# Redesigning a nanobody against a Silvimonas DUF2185 protein

The surface covered by this nanobody is built from several strands, the loops around them and a short stretch of helix. The strands offer aromatic and small hydrophobic side chains, a few acidic residues lie around them, and the chain's C-terminus sits at one edge. The target is a DUF2185 domain-containing protein from Silvimonas, and its sequence here may represent just one domain.

Target sequence: MASSENQNNEQLDAKYSAHCIVSNRVLKDGARVGFLYREAADRDDDSGWCITAGDESQDYMDDVTNVSYVTLSAVLKCDSTIMNLLDSEVGAEYVRVGSSALFVRA

Starting nanobody (VHH): QVQLVESGGGLVQAGGSLRLSCAASGNIDSLYLMGWYRQTPGSQRELVATIILRSETNAGNTNYVDSVKGRFTISGDNAKNTVYLQMSSLKPEDTAVYYCNLLLIDRGYMRVSEYWGQGTQVTVSS

Co-folded model of the target and the binder:
Amino acid sequence: MASSENQNNEQLDAKYSAHCIVSNRVLKDGARVGFLYREAADRDDDSGWCITAGDESQDYMDDVTNVSYVTLSAVLKCDSTIMNLLDSEVGAEYVRVGSSALFVRA
Amino acid sequence: QVQLVESGGGLVQAGGSLRLSCAASGNIDSLYLMGWYRQTPGSQRELVATIILRSETNAGNTNYVDSVKGRFTISGDNAKNTVYLQMSSLKPEDTAVYYCNLLLIDRGYMRVSEYWGQGTQVTVSS
Repeated sequence: MASSENQNNEQLDAKYSAHCIVSNRVLKDGARVGFLYREAADRDDDSGWCITAGDESQDYMDDVTNVSYVTLSAVLKCDSTIMNLLDSEVGAEYVRVGSSALFVRA
Repeated sequence: QVQLVESGGGLVQAGGSLRLSCAASGNIDSLYLMGWYRQTPGSQRELVATIILRSETNAGNTNYVDSVKGRFTISGDNAKNTVYLQMSSLKPEDTAVYYCNLLLIDRGYMRVSEYWGQGTQVTVSS
């Protein structure tokens, strides 16, 4: 039988199945999300979210190998503090302030 | 680049008041927010308050940490790129170095630039 953890992961994957653009600083390197915003999506599988640590250099972000296109659930497994922000409408923009889970809607 | 200059710190008796100021200069023509942090020796800087100074929809919005709500007021003058922290009902535990912070949002590079002031000491005696 599936454990509570497996059932929670299956529910997370189902609810947050749309994709986003995410910096590999967040996805691969253990950085917390520091900046995210939602644009209009061109594809059915795209949530429109763009998610970064916020402190990436210009050169880092200009290199497409430093960015991934993954499900929102994959990002939430890296940093769950953004979960309540992801229901925000297109045009939303958030910046983490301080060392806590506080985001300011810019 | 951007420079931040704090002023207004000093020594004050418990129950007293101080007003901190932080003026930003340089290239800040994008969306930005400012804030105050504080730090005691041996601890990490902690957030005190933030205010959005330039935004199409959210200018003037503030946030406070719970320990200062009702006692501290953050305000801004976006024409002068200046933020103020009015501190009232001061307690000895408010003693810290207070740092001004500015976050510039650069959507073109999907990033945020962060700037800090040099800090100003606030000492609250009992």

All structures and binding effects described here were computed, and none was measured. Residues are numbered sequentially along each chain, without an antibody numbering scheme. Each design was made from, and compared with, the best one so far, called the reference. Replacements always refer to the nanobody.

## 1. M110S

Met110, in CDR3, lay against target Tyr37, Cys50, Thr52 and Met61, and its backbone hydrogen-bonded to Thr52. With serine there, computed binding went down. No reliable pose emerged, but a side chain so short and polar probably could not fill the space that methionine had occupied.

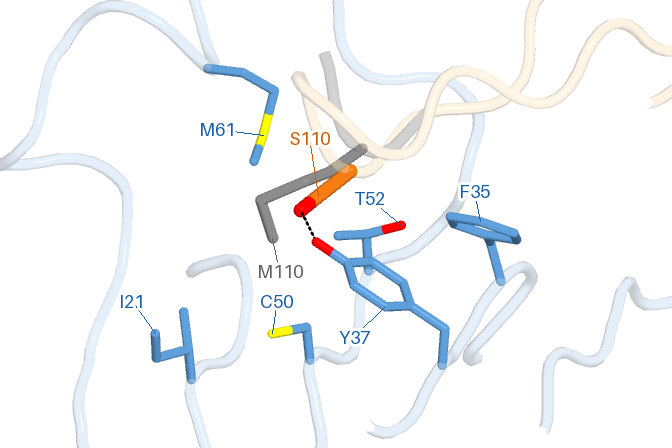
M110S beside target Phe35, Tyr37, Cys50, Thr52 and Met61, with the old side chain gray, the new one orange and target residues blue. Dashes in these pictures mark polar contacts in a single prediction; the discussion ignores those that don't recur across predictions.

## 2. L33T + V112I

Leu33 in CDR1 only grazed target Val95 and Val97. Val112 in CDR3 rested on target Phe35 and Val95 and shared a backbone hydrogen bond with Gly54. The design was predicted to bind worse. Its placement was uncertain, leaving open whether the added polarity at 33 or the extra bulk at 112 was responsible.

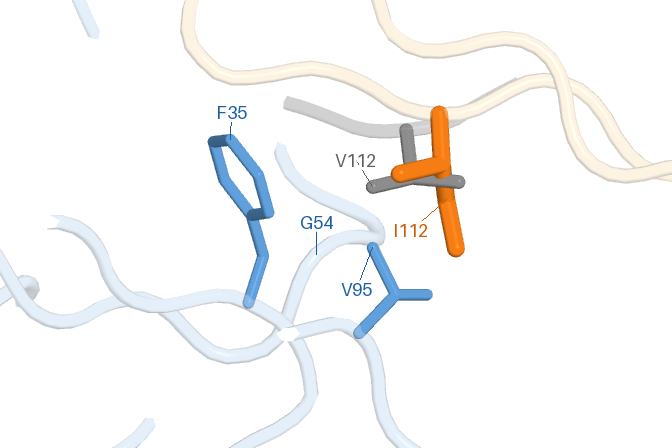
V112I with target Phe35, Gly54 and Val95.

## 3. Y109F

Tyr109 in CDR3 leaned on Gln58 of the target helix and hydrogen-bonded to it. The predicted effect of phenylalanine was negative, and the complex could not be modelled with confidence. Since only the hydroxyl was removed, that hydrogen bond may have mattered in the starting design.

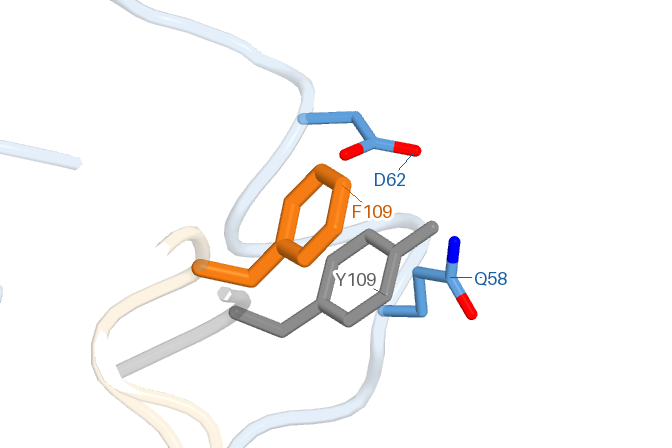
Y109F with target Gln58 and Asp62.

## 4. L31W + L33T

Both replacements fell in CDR1, where Leu31 touched the target's terminal Ala106 and Leu33 skimmed Val95 and Val97. This design was expected to be a weaker binder and had no dependable pose. Tryptophan may have been too large, although L33T had now appeared in two losing pairs and was equally suspect.

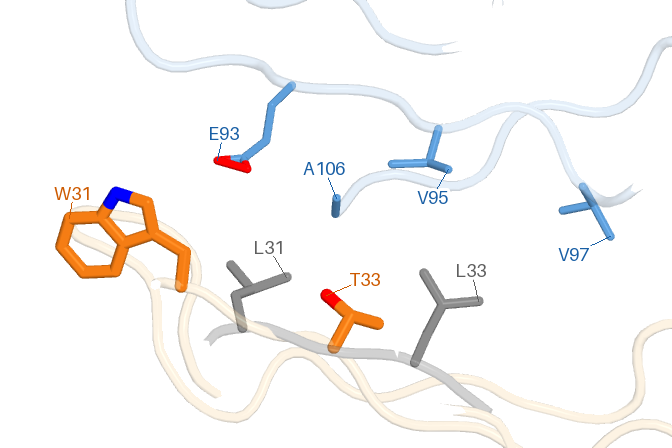
L31W + L33T with target Glu93, Val95, Val97 and Ala106.

## 5. I52W + Y109D

Ile52 in CDR2 sat against target Val104 and Ala106, while Tyr109 engaged target Gln58. Computed binding fell, and no clear binding mode was found. An indole could have crowded the target's C-terminus, and aspartate both removed a ring and brought negative charge toward an already acidic region.

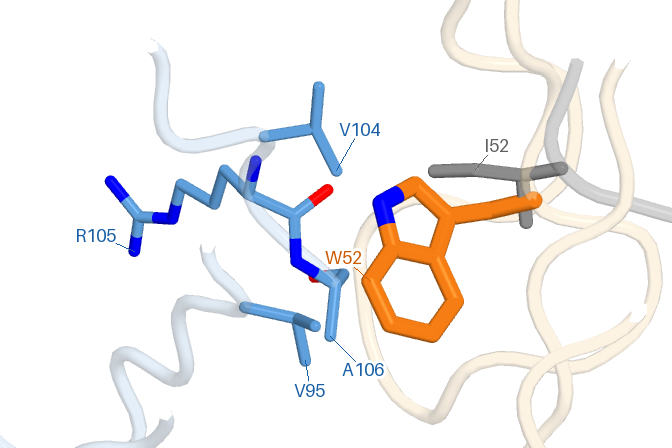
I52W with target Val95, Val104, Arg105 and Ala106.

## 6. I52P + L103M

Here the replaced residues were Ile52, on target Val104 and Ala106, and Leu103 of CDR3, in marginal contact with the target strand and loop from Val95 to Val97. The pair was predicted to bind worse, without a trustworthy pose. Proline lacks a backbone NH and might have distorted CDR2, but its effect was not separated from the methionine's.

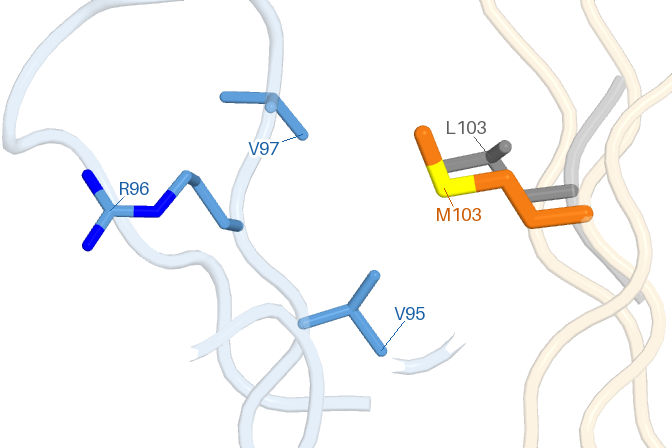
L103M with target Val95, Arg96 and Val97.

## 7. R107S + Y109W

Arg107 in CDR3 lay against target Glu93 and formed a salt bridge with it, and Tyr109 was hydrogen-bonded to target Gln58. The predicted effect was negative. The new contacts could not be established, but serine cannot make that salt bridge, and tryptophan presents a larger ring with its hydrogen-bond donor in a different place.

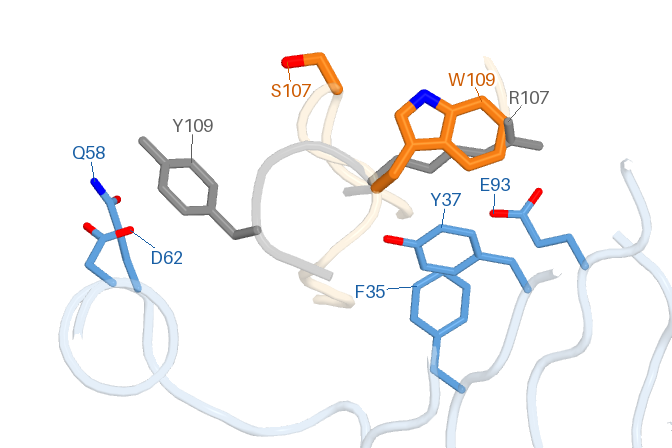
R107S + Y109W, overlaid on the reference pose, with target Phe35, Tyr37, Gln58, Asp62 and Glu93.

## 8. L103W

Leu103 had only slight contact with target Val95, Arg96 and Val97. Tryptophan gave what was expected to be a weaker binder, with no well-defined pose. A loose contact need not mean spare room, and the rigid indole may not have fitted.

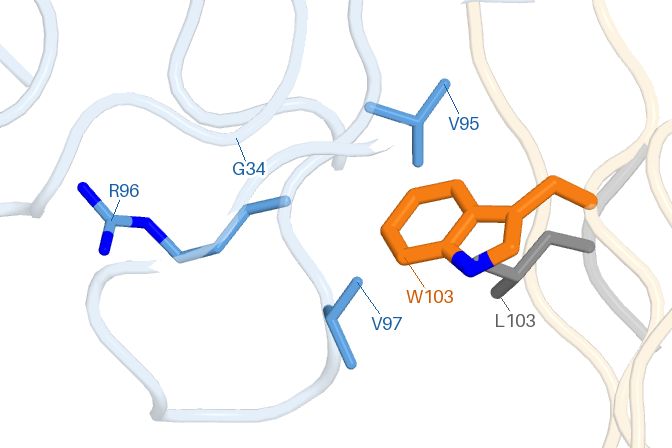
L103W with target Gly34, Val95, Arg96 and Val97.

## 9. L33V + R111I

Leu33 brushed target Val95 and Val97, and Arg111 in CDR3 hydrogen-bonded to the backbone of target Glu56. Computed binding went up sharply, and this design became the reference.

Val33 now met target Val104, Ile111 lay against Glu56, and the nanobody's Met110 gained contact with target Phe35. Two compact, branched hydrophobic side chains may have let the loops seat better, outweighing the lost hydrogen bond. Neither replacement was tested alone.

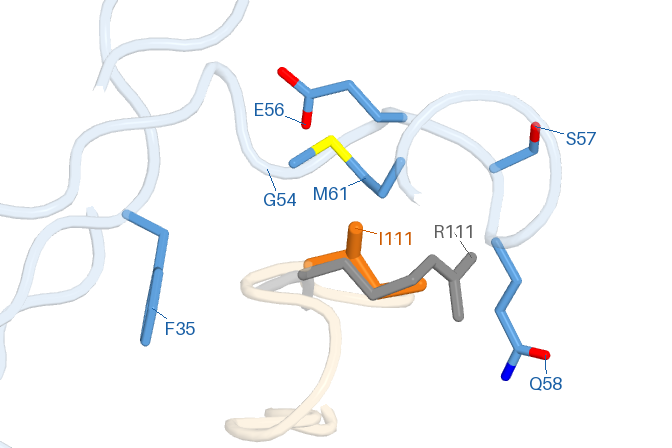
R111I with target Phe35, Gly54, Glu56, Ser57, Gln58 and Met61.

## 10. I52V + S113Y

In the new reference, Ile52 rested on target Ala106, and Ser113 in CDR3 had no consistent partner. The design was predicted to bind better, and both replacements were kept. Val52 preserved the Ala106 contact, while Tyr113 reached far enough to hydrogen-bond to target Gln58. That bond is a plausible source of the gain, though the smaller residue at 52 may have contributed.

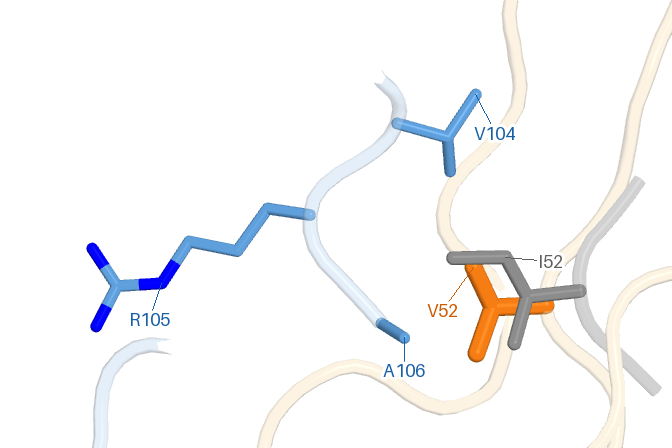
I52V with target Val104, Arg105 and Ala106.

## 11. L31T

By this stage Leu31 made only a glancing contact with target Glu93. Threonine had a positive predicted effect and joined the reference. Thr31 settled against target Ala106, although the nanobody's Val112 lost its packing against target Gly54. A small, partly polar side chain probably suited this edge of the site better than leucine.

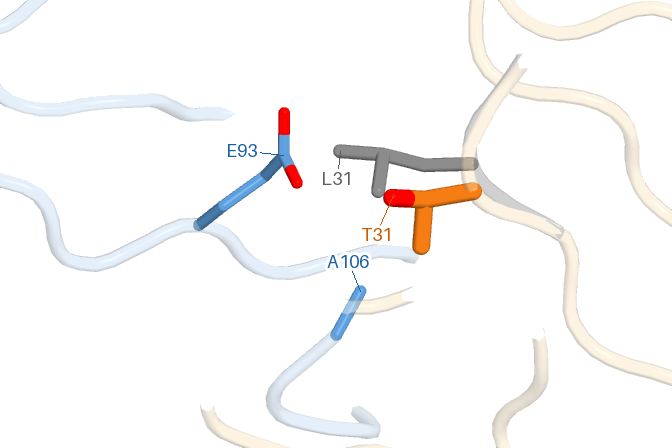
L31T with target Glu93 and Ala106.

## 12. I105L + M110L

In CDR3, Ile105 contacted target Phe35 and Glu93, and Met110 covered Phe35, Cys50 and Thr52. Computed binding was essentially unchanged, so the reference stood.

Leu105 added target Val95 to its contacts. Leu110 stopped packing against Thr52 but kept Phe35, Cys50 and the backbone hydrogen bond to Thr52. Exchanging hydrophobic residues of similar size apparently preserved what mattered.

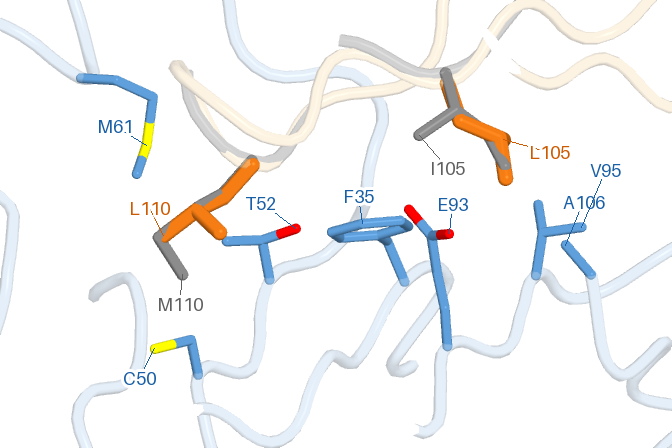
I105L + M110L with target Phe35, Cys50, Thr52, Met61, Glu93, Val95 and Ala106.

## 13. V52I + S55N

Val52 sat on target Ala106, which Ser55, also in CDR2, scarcely reached. The design was expected to be a weaker binder. Both new residues made much the same contacts as the old, but the nanobody's Thr31 came away from Ala106. Slightly larger side chains may have crowded this corner, though the contacts did not show which was at fault.

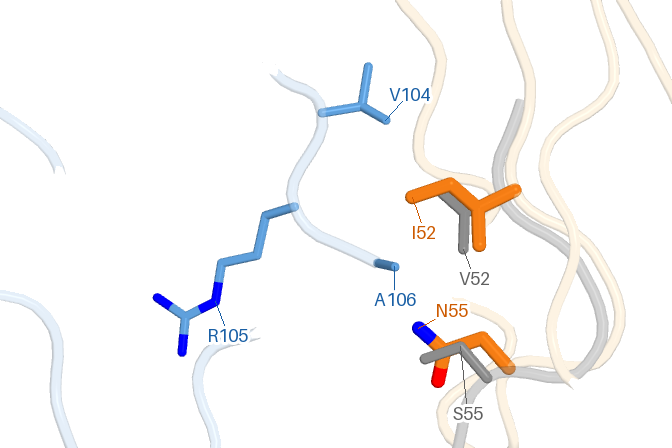
V52I + S55N with target Val104, Arg105 and Ala106.

## 14. L103R

Leu103 still lay loosely over target Val95, Arg96 and Val97. With arginine, the nanobody was predicted to bind much worse.

Arg103 found a hydrogen bond to the backbone of target Arg96. Among other shifts, however, the nanobody's Thr50 left target Val97 and its Met110 left target Phe35. A long, charged side chain between hydrophobic surfaces probably cost more than one hydrogen bond could repay.

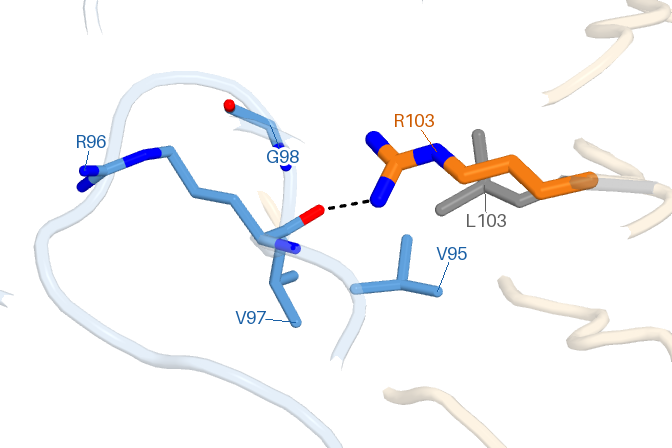
L103R with target Val95, Arg96, Val97 and Gly98.

## 15. N58P + Y109G

The nanobody's Asn58, in CDR2, touched target Ala106 and hydrogen-bonded to its backbone. Tyr109 now lay across target Gln58 and Asp62. Computed binding dropped steeply.

Pro58 had no stable contact, although the nanobody's Arg54 picked up a hydrogen bond to Ala106, and Gly109 hardly reached the helix. CDR3 also lost its backbone hydrogen bonds to target Thr52 and Gly54. Glycine may have loosened that loop, but proline could share the blame.

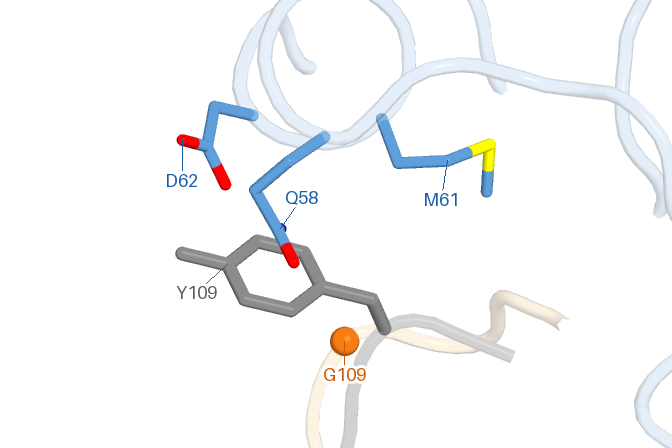
Y109G with target Gln58, Met61 and Asp62.

## 16. Y109F + V112I

Tyr109 rested on target Gln58 and Asp62, and Val112 on target Phe35 and Val95. The predicted effect was neutral, and neither replacement was retained.

Phe109 kept both helix contacts, while Ile112 kept valine's partners and the backbone hydrogen bond to target Gly54. Y109F alone had been unfavorable in design 3, when the hydroxyl was available to bond to Gln58. In this reference Tyr113 made that bond instead, so the ring at 109 may have been enough.

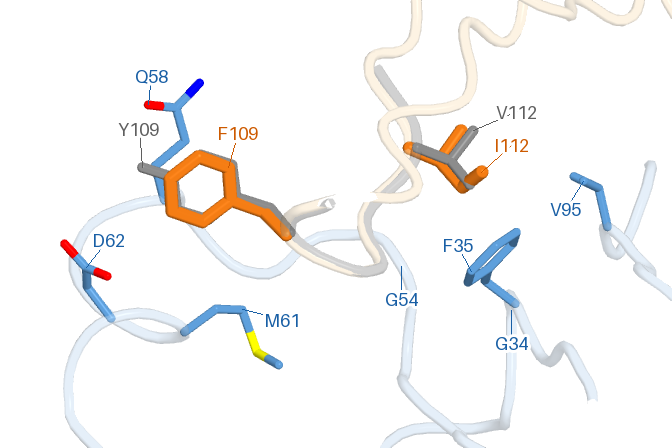
Y109F + V112I with target Phe35, Gly54, Gln58, Asp62 and Val95.

## 17. D106F + Y109H

Asp106 in CDR3 lay at the fringe of target Gln58, while Tyr109 spanned Gln58 and Asp62. The result was expected to be a far weaker binder.

Phe106 found no lasting partner, and His109 held only Gln58. The nanobody's Met110 moved toward target Ile21, losing Phe35 and its backbone hydrogen bond to Thr52, and Ile111 left target Glu56. These shifts suggested that CDR3 had been reseated less favorably.

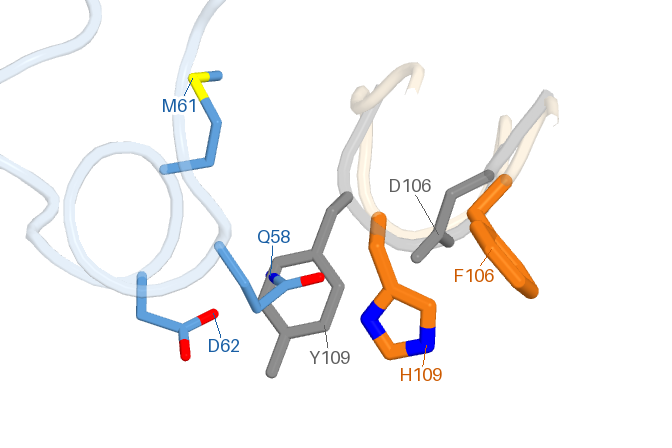
D106F + Y109H with target Gln58, Met61 and Asp62.

## 18. L103M + Y109H

Leu103 lightly touched the target from Val95 to Val97, and Tyr109 covered target Gln58 and Asp62. Computed binding went down, and the reference was retained.

Met103 packed against both valines, and His109 hydrogen-bonded to Gln58 but missed Asp62. The nanobody's Met110 and Ile111 lost the same contacts as in design 17. Histidine was common to both designs, so its smaller, more polar ring was the likely cause of that rearrangement.

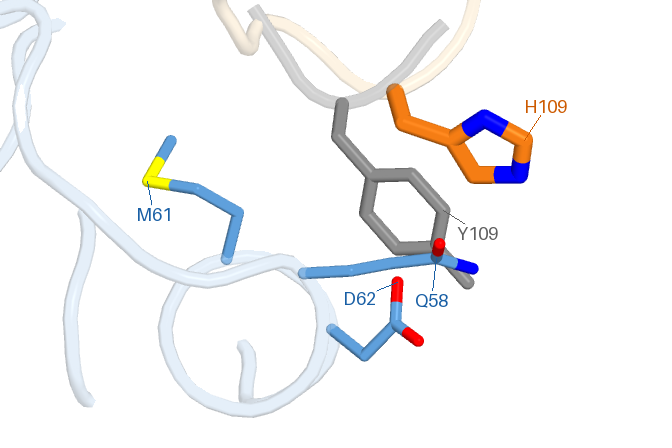
Y109H with target Gln58, Met61 and Asp62.

## The best design and what the target wants

Design 11 was the best overall, carrying L31T + L33V + I52V + R111I + S113Y. It was predicted to bind far better than the starting nanobody, and its interface was modelled with confidence.

Final sequence: QVQLVESGGGLVQAGGSLRLSCAASGNIDSTYVMGWYRQTPGSQRELVATIVLRSETNAGNTNYVDSVKGRFTISGDNAKNTVYLQMSSLKPEDTAVYYCNLLLIDRGYMIVYEYWGQGTQVTVSS

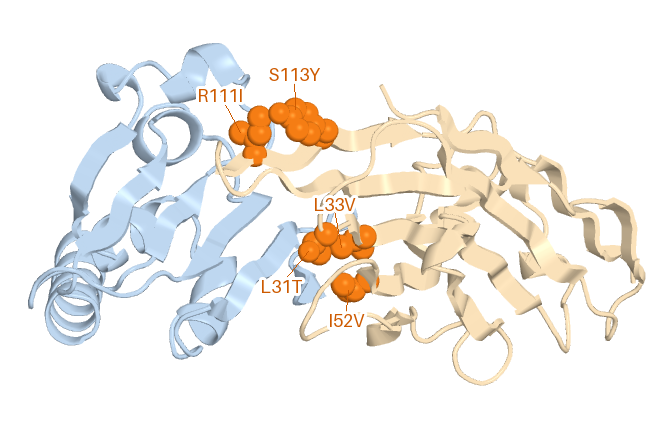
The final complex, with the target pale blue, the nanobody pale orange and side chains that differ from the start as orange spheres.

The predictions favor a hydrophobic CDR3 laid over target Phe35, Cys50, Thr52 and Val95. Nanobody positions 105, 110 and 112 carried this contact and tolerated similar aliphatic residues in the pairs tested, while backbone hydrogen bonds tied 110 and 112 to target Thr52 and Gly54. Around this core, the favored arrangement had Arg107 paired with target Glu93, Ile111 on target Glu56, tyrosine or phenylalanine at 109 against the helix, and Tyr113 bonded to target Gln58.

Toward the target's C-terminus, the predictions favor compact side chains, with the nanobody's Thr31 and Val52 on Ala106 and its Val33 on Val95 and Val104. Its Asn58 and framework Tyr37 supplied hydrogen bonds to the target backbone at Ala106 and Gly98, while its Leu47 and Thr50 covered Val97. Of the retained replacements, only L31T was tested alone.

The predictions argue against serine at nanobody position 110 and tryptophan or arginine at 103. Less directly, because these came in pairs, they also disfavor tryptophan at 31 or 52, proline in CDR2, and replacements at 109 other than phenylalanine.